The face of the BrnT family toxin from Rhodobacterales that this binder covers is a mixed one: greasy side chains on strands and a helix form its middle, with arginines among them and a loop carrying two acids at one edge. The toxin belongs to a bacterial toxin-antitoxin system. The binder is a nanobody, which meets the target mainly through its three variable loops, CDR1, CDR2 and CDR3. Everything below, structures and outcomes alike, is computed by a model that scores interfaces; nothing is measured.

Target sequence: MRFSWDEAKREAVLAKHGIDFVDILPMFAGRLLVIPSHRDEPRWLAIGMVDGLEYAVVFTRRGDELRLISARRAKRNERRHYHAHEP

Starting nanobody: EVQLVESGGGLVQPGGSLRLSCTTSTSLSGILDVGWYRQAPGKQRELVASISNEGGTNYADSMKGRFTISRDNARNTVFLEMNNLTTEDTAVYYCNAFRVNRALRLLDYWGQGTQVTVSS

Folding the sequences together gives this model.
Amino acid sequence: MRFSWDEAKREAVLAKHGIDFVDILPMFAGRLLVIPSHRDEPRWLAIGMVDGLEYAVVFTRRGDELRLISARRAKRNERRHYHAHEP
Amino acid sequence: EVQLVESGGGLVQPGGSLRLSCTTSTSLSGILDVGWYRQAPGKQRELVASISNEGGTNYADSMKGRFTISRDNARNTVFLEMNNLTTEDTAVYYCNAFRVNRALRLLDYWGQGTQVTVSS
Repeated sequence: MRFSWDEAKREAVLAKHGIDFVDILPMFAGRLLVIPSHRDEPRWLAIGMVDGLEYAVVFTRRGDELRLISARRAKRNERRHYHAHEP
Repeated sequence: EVQLVESGGGLVQPGGSLRLSCTTSTSLSGILDVGWYRQAPGKQRELVASISNEGGTNYADSMKGRFTISRDNARNTVFLEMNNLTTEDTAVYYCNAFRVNRALRLLDYWGQGTQVTVSS
């Protein structure tokens, strides 16, 4: 699976949230909760885990790549929804 | 597991039209995004058009205005209407389904492809 992002956005998210897009990519190989993030554009919110911590990532598709738009720690209700879903 | 079956490819003359169909083995409402991709000999596979479960569409710039993607949820089918075809549109066209599977993993599923040949 290939990923992309805007480098300026990567730097902004790192400065604001302490999260580097590069470091959270492993969550996409694991269990995910995925919901639509926008009605008129193909954009989604993924909730997943890296190293025991839950993250919320907004992404879209660009060709066959996943393009990361933003990232933050998951909120309490998002963590609850993520852990309530069983495979 | 999503199985995808493409149909509607074939030989067409320049300026002609074709309609491709991609039928999915699961409900379209369970799939995040369905897309048409193409690969010409010696080239990388490229997006043609995609449509999300919410109806949002994305077209490669060179296809805009000539190609239309649409979906029919009742028949689990996504269509690509291709108009004003040129020899540069000659390629194998692949359907792709992008979803979270039953194990909660985000995966791509690909069809076998259907050949489109534009030649006089």

Residues are numbered sequentially along each chain. In the starting design, CDR1 places L32 on the target's V34 and W44, with D33 also against W44. CDR2 sets S52 on P42 and E54 on P36. CDR3 does most of the work: F98 lies on F59, R61 and L66, V100 on V34, L104 and R105 near R31, and L106 on L32 and F59, while D108 forms a salt bridge with R61. This design is the first current lead.

The first mutant is E54Y+F98Y+V100I+D108Y, one substitution in CDR2 and three in CDR3. Its predicted affinity, set against the current lead, comes out far behind. The lead's contacts with P36, F59, L66, V34 and R61 have no dependable replacement, because the model cannot place the mutant with confidence. Tyrosine at 108 lacks the negative charge that pairs with the target's R61, which may contribute. The lead stays.

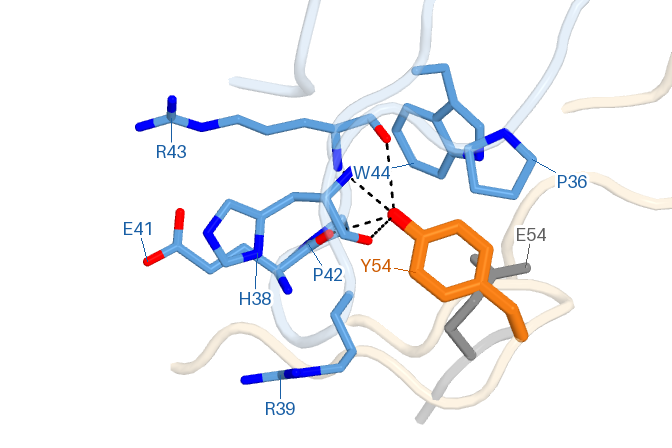
E54Y in close-up, with the old side chain gray, the new one orange and target residues including P36, P42 and W44 blue. Throughout, dashed lines are the polar contacts of just the one model drawn; the text follows the consensus of the predictions, so the two can differ.

Next comes V100I+L104V, both in CDR3. Here is what the pair does to this binder: it lowers predicted affinity by a large margin. I100 keeps V34 and adds the target's L32; V104 still touches R31 but loses the backbone hydrogen bond that L104 makes with the target's L32. R105 also leaves R31. Losing that backbone bond is a plausible cost, though the two substitutions are not separated. The lead is unchanged.

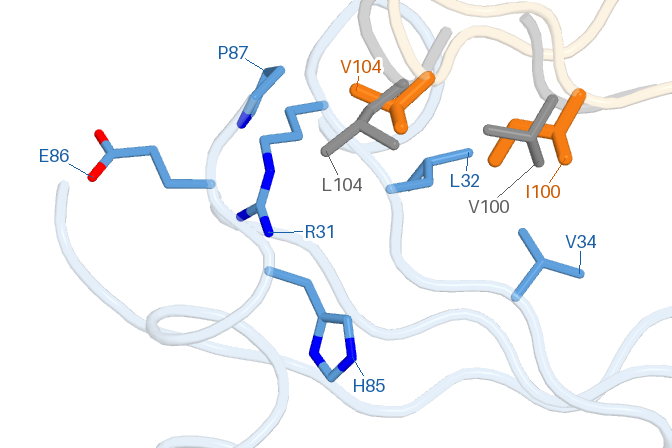
L104V and V100I in close-up, beside the target's R31, L32 and V34.

L32S+F98S+R105E+D108S spans CDR1 and CDR3. Effect on predicted target engagement: strongly reduced relative to the current lead. Leucine and phenylalanine, which cover V34, W44, F59 and L66, both become small, polar serines; R105, near G30 and R31, turns acidic; and D108 loses its charge. The mutant has no reliable modelled position. Too little greasy surface to cover the target's own is a likely factor. The lead holds.

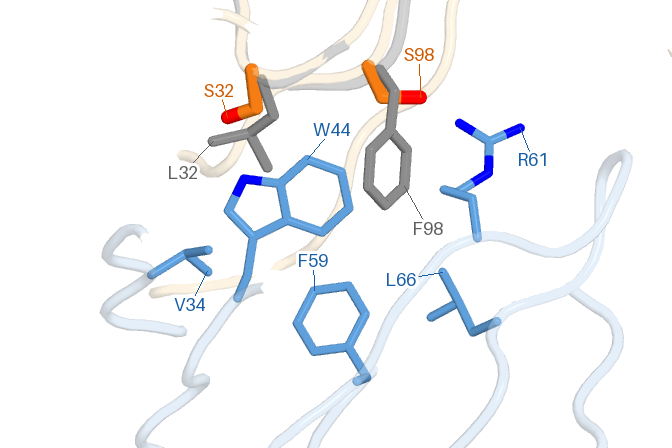
F98S and L32S, laid onto the earlier design's pose, near the target's V34, W44, F59 and L66.

The mutant L32N+D33L+G56S+F98L changes two CDR1 residues, one in CDR2 and one in CDR3. It likely disfavors complex formation, and strongly. In the lead, L32 and D33 rest on W44, G56 only grazes D40 and P42, and F98 covers F59, R61 and L66; the mutant's own contacts cannot be read with confidence. Polar asparagine suits the greasy V34 and W44 less well than leucine, a possible reason. The lead is kept.

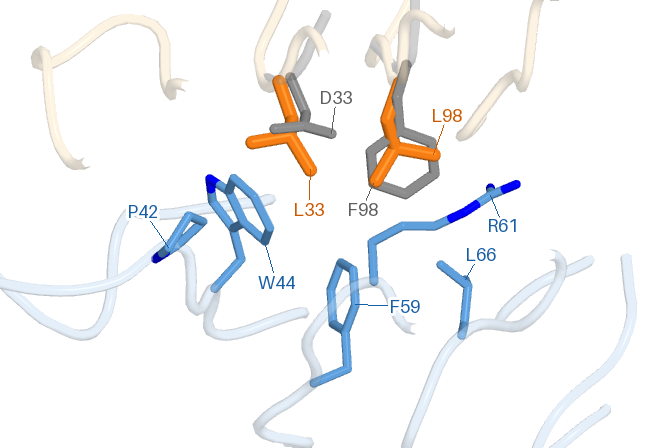
F98L and D33L in close-up, with the target's P42, W44, F59, R61 and L66.

D33N+S52R+V100E+D108S touches all three loops. Relative to the current lead, it is likely very detrimental to binding the target. D33 and S52 had rested on W44 and P42, V100 on V34, and D108 had paired with R61. No trustworthy arrangement replaces them. Two acids near R61 lose their charge while a new one faces greasy V34, a poor exchange on charge grounds. The lead remains.

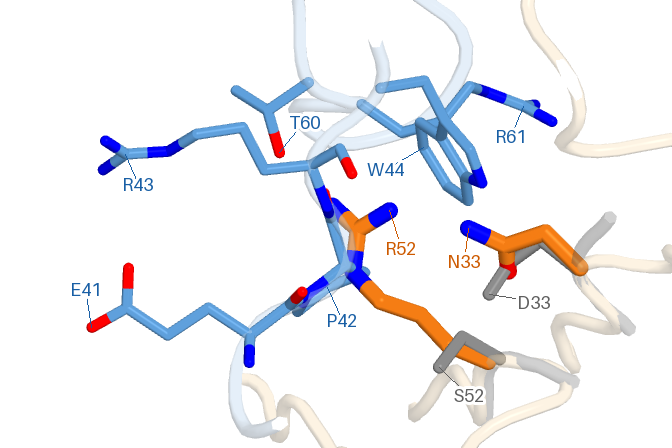
D33N and S52R, laid onto the earlier design's pose, near the target's P42, W44 and R61.

F98Y+L104D is confined to CDR3. Its predicted affinity, set against the current lead, comes out behind. Y98 keeps R61 but gives up F59 and L66. D104 holds its backbone bond to the target's L32 and gains a salt bridge with R31. The pairing with R61 passes from D108 to D33, and Y37, a framework residue, now touches R61. The new charge pair apparently does not repay what is lost, perhaps the greasy contacts of F98. The lead stands.

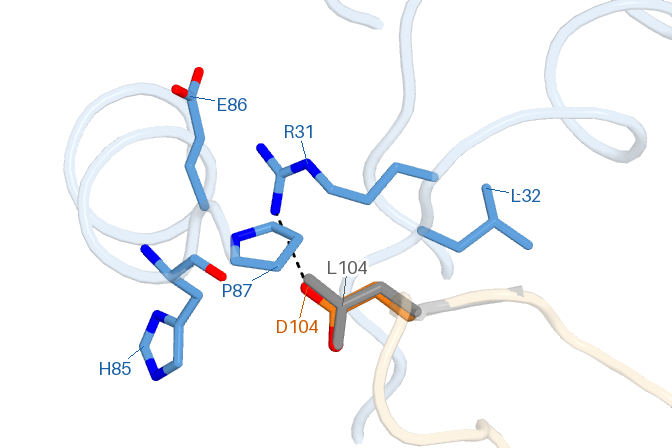
L104D in close-up, beside the target's R31, L32 and H85.

G56A+F98L pairs a CDR2 substitution with one in CDR3. Here is what it does to this binder: it raises predicted affinity. A56 settles against D40, E41 and P42, which G56 barely reached. L98 keeps R61 and L66 but drops F59. The extra methyl group at 56 may help by filling space, but the pair does not show which substitution matters. This mutant becomes the current lead.

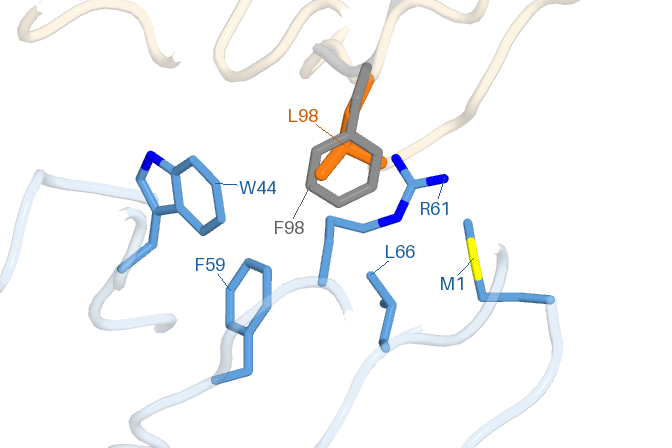
F98L in close-up, with the target's W44, F59, R61 and L66.

From this lead, E54L+L104D+R105L+L106I changes CDR2 once and CDR3 three times. Effect on predicted target engagement: strongly reduced relative to the current lead. L54 still covers P36. D104 swaps contact with H85 for a salt bridge with R31, L105 keeps only G30, and I106 loses F28 while holding the target's L32 and F59. The thinner contact at 105 and 106 may outweigh the added charge pair. The lead is retained.

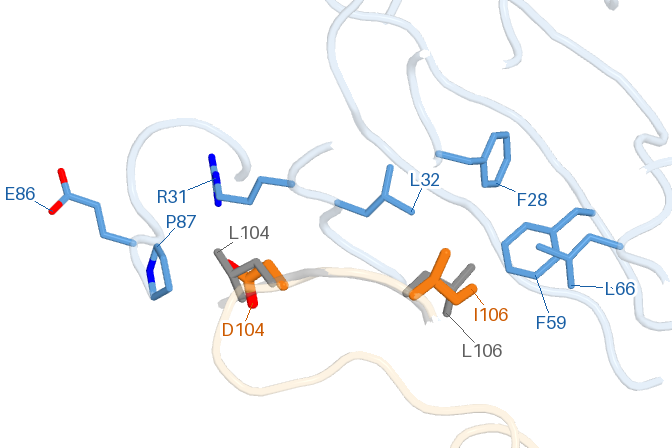
L106I and L104D in close-up, near the target's F28, R31, L32 and F59.

L98F+V100L+A103G+L104G rewrites four CDR3 positions. It likely favors complex formation. F98 regains F59 alongside R61 and L66, and L100 stays on V34. G103, like A103, scarcely meets R31. G104 gives up R31 and H85 but keeps its backbone bond to the target's L32, while R105 moves off R31 to touch A29 and hydrogen-bond to its backbone. The aromatic ring's return to F59 is a reasonable contributor, but the gain belongs to the set. This mutant is the new current lead.

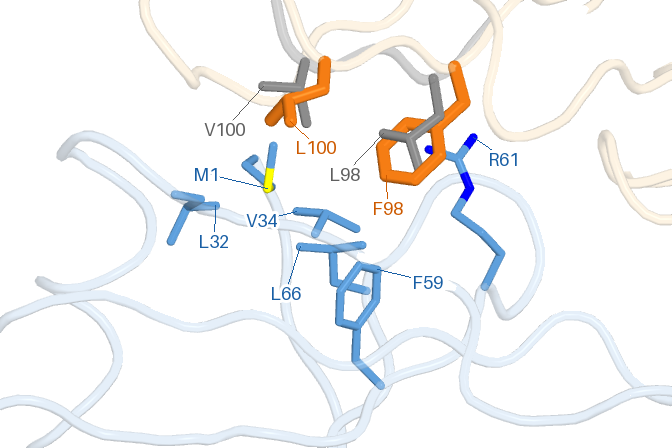
L98F and V100L in close-up, with the target's V34, F59, R61 and L66.

A56R+F98L again joins CDR2 and CDR3. Relative to the current lead, it is likely very detrimental to binding the target. R56 keeps P42 but not D40 or E41, despite their opposite charge, and L98 loses F59. Y37 also drops its hydrogen bond to R61. Arginine may simply be too long to nestle where alanine does. The lead is unchanged.

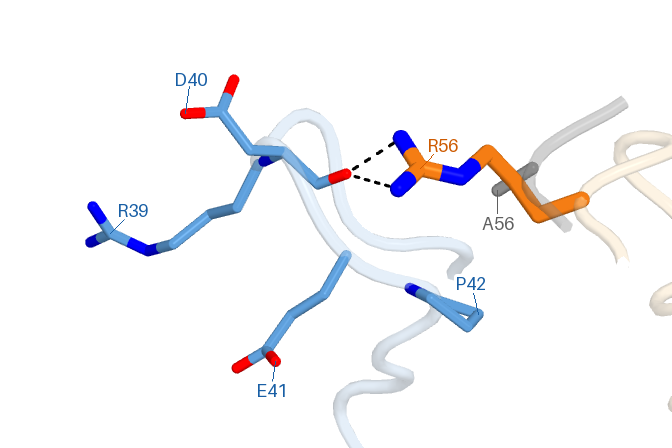
A56R in close-up, beside the target's R39, D40, E41 and P42.

G104L+D108N lies in CDR3. Its predicted affinity, set against the current lead, comes out far behind. L104 regains R31 and keeps the backbone bond to the target's L32. N108 only brushes G63 and D64, leaving D33 to pair with R61, and R105 comes away from A29. Asparagine's lack of charge at 108 is a plausible weakness, even with D33 standing in. The lead holds.

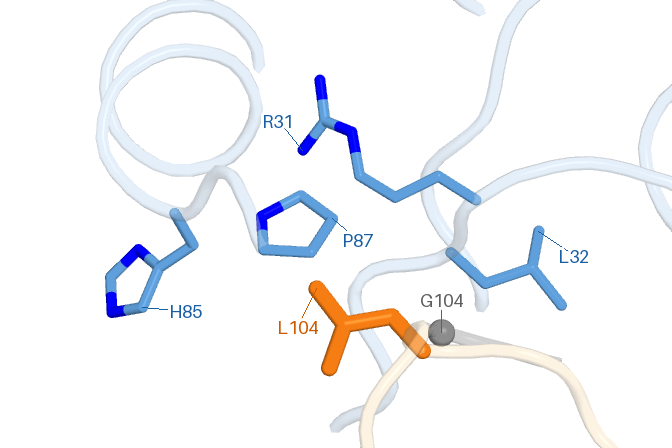
G104L in close-up, near the target's R31, L32, H85 and P87.

E54W+A56N+T57P+L106K alters three CDR2 residues and one in CDR3. Here is what it does to this binder: it lowers predicted affinity sharply. E54 had covered P36, A56 the D40 to P42 stretch, and L106 the greasy F28, L32 and F59, while T57 hardly touched P42. The mutant has no secure modelled placement. A charged lysine among those greasy residues is a likely problem. The lead stays.

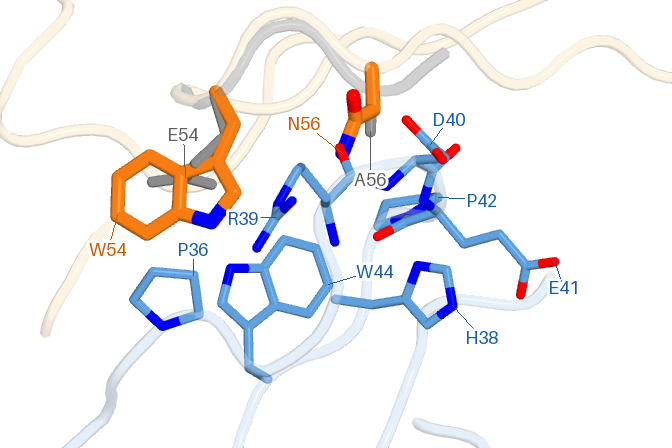
A56N and E54W, laid onto the earlier design's pose, near the target's P36, D40, E41 and P42.

D33L+E54D combines CDR1 and CDR2. Effect on predicted target engagement: reduced relative to the current lead. L33 widens its contact from W44 to P42 and R61, but D54 loses P36 and merely grazes S37 and R39. Y37's bond to R61 goes too. Aspartate's shorter side chain may explain the lost reach to P36. The lead is kept.

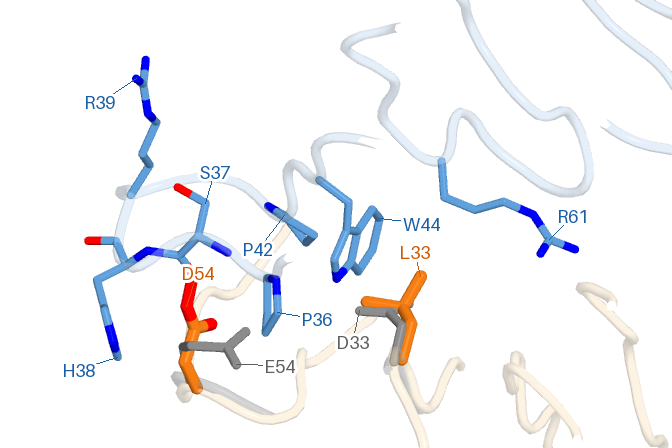
D33L and E54D in close-up, with the target's P36, R39, W44 and R61.

D33N+A56G+F98Y+G104P covers all three loops. It likely disfavors complex formation, by a wide margin. The lead's contacts at W44, at D40 to P42 and at F59 to L66, and its backbone bond to the target's L32, have no reliable counterpart. Proline lacks the backbone hydrogen that glycine has, which could matter at 104. The lead remains.

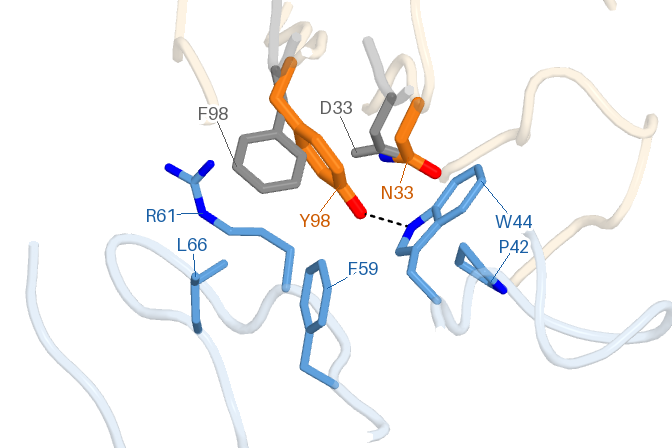
F98Y and D33N in close-up, beside the target's W44, F59, R61 and L66.

T57I+F98L returns to CDR2 and CDR3. Relative to the current lead, it is likely detrimental to binding the target. I57 has no lasting contact where T57 just brushed P42; L98 holds R61 and L66 without F59. The missing aromatic contact is the clearest change and a possible cause. The lead stands.

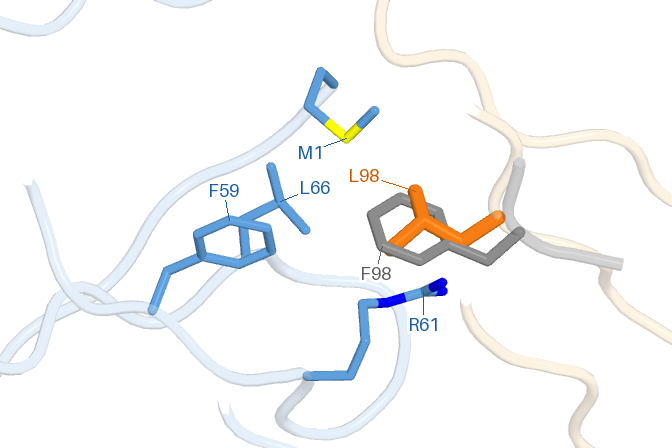
F98L in close-up, with the target's F59, R61 and L66.

L100I+L106F is a CDR3 pair. Its predicted affinity, set against the current lead, comes out behind. I100 adds the target's L32 to V34, and F106 spreads over M1, F28, L32, V34, F59 and L66, yet R105 loses A29. More contact does not bring a better prediction here, and the contacts do not explain why. The lead is retained.

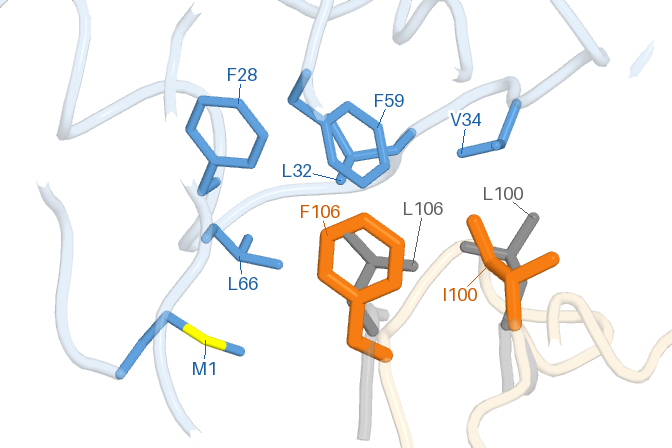
L106F and L100I in close-up, near the target's F28, L32, V34 and F59.

S52R+E54L+F98S+G104S changes two residues in CDR2 and two in CDR3. Here is what it does to this binder: it lowers predicted affinity greatly. S52 had barely met P42 and W44, E54 had covered P36, F98 had lain on F59, R61 and L66, and G104 had bonded through its backbone to the target's L32. The mutant's placement is too uncertain to interpret. Small, polar serine is a weak substitute for phenylalanine on a greasy patch. The lead is unchanged.

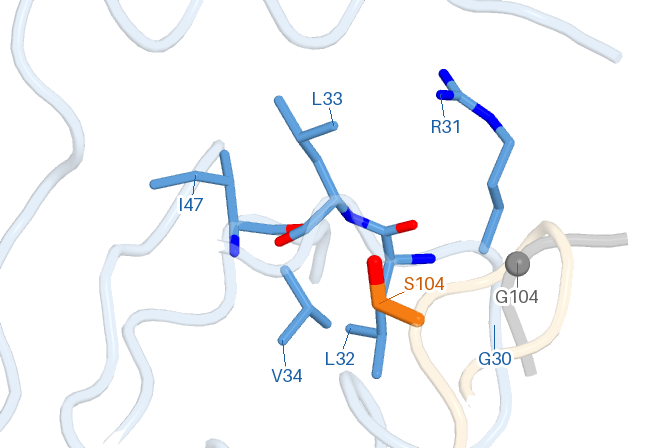
G104S, laid onto the earlier design's pose, near the target's R31, L32 and V34.

L32Q+N58Y+F98R+D108E spans all three loops. Effect on predicted target engagement: strongly reduced relative to the current lead. L32 had covered V34 and W44, N58 had grazed P42 and R61, and F98 and D108 had both engaged R61. No dependable pose shows what follows. Arginine at 98 would bring positive charge towards R61, a likely source of repulsion. The lead holds.

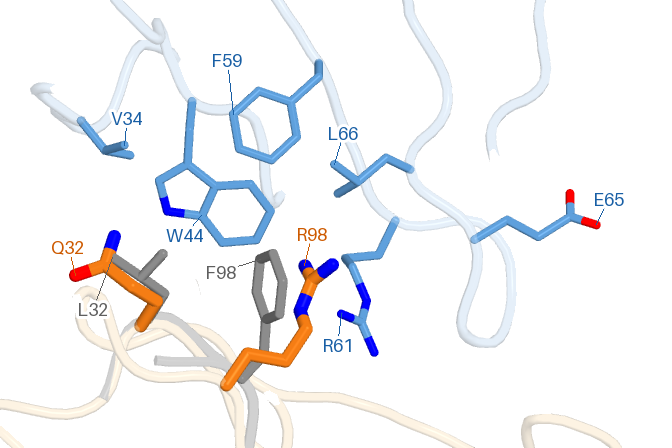
F98R and L32Q, laid onto the earlier design's pose, near the target's V34, W44, F59 and R61.

L32M+N58P+N96L+D108E also draws on all three loops. It likely disfavors complex formation, and strongly. M32 keeps V34 and W44, P58 gains P42, and L96 gains R61. E108, however, only skims D64, and D33 takes over the salt bridge with R61. Glutamate keeps the charge but is longer, so it may fit less well at 108. The lead stays.

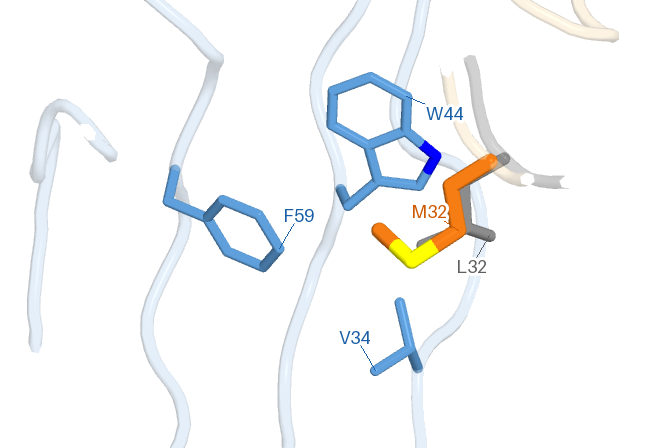
L32M in close-up, with the target's V34, W44 and F59.

The overall best is therefore the L98F+V100L+A103G+L104G mutant, predicted to be far better than the start. It differs from the starting design by G56A, V100L, A103G and L104G, with F98 back in place.

Final nanobody: EVQLVESGGGLVQPGGSLRLSCTTSTSLSGILDVGWYRQAPGKQRELVASISNEGATNYADSMKGRFTISRDNARNTVFLEMNNLTTEDTAVYYCNAFRLNRGGRLLDYWGQGTQVTVSS

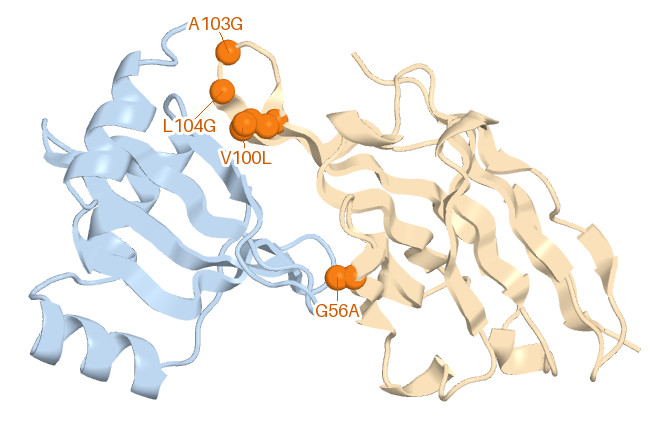
The whole final complex, target pale blue and binder pale orange, with side chains that differ from the start as orange spheres.

What this target wants, as the predictions favor it, is a greasy centre with well-placed charge around it. Binder position 98 favors phenylalanine over F59, R61 and L66; leucine appears in one improved mutant, but returning to phenylalanine accompanies a further gain. L32 suits V34 and W44, leucine at 100 suits V34, and L106 suits F28, L32 and F59. Adding bulk or contacts there is no guarantee of improvement.

D108 is best left as aspartate facing R61: every mutant that replaces it falls far behind, even when D33 supplies a salt bridge instead. At 33, aspartate is also the safer choice. R105 merits keeping for its contacts with G30 and A29, and E54 for its cover of P36.

Beside D40, E41 and P42, position 56 favors a small alanine over the long arginine. Position 104 appears to need little side chain: glycine keeps the backbone bond to the target's L32, and an added salt bridge with R31 does not rescue the mutants that carry aspartate there. Polar or charged replacements on the greasy patches are best avoided. Since every mutant changes several residues at once, these are leanings for each position, not isolated effects.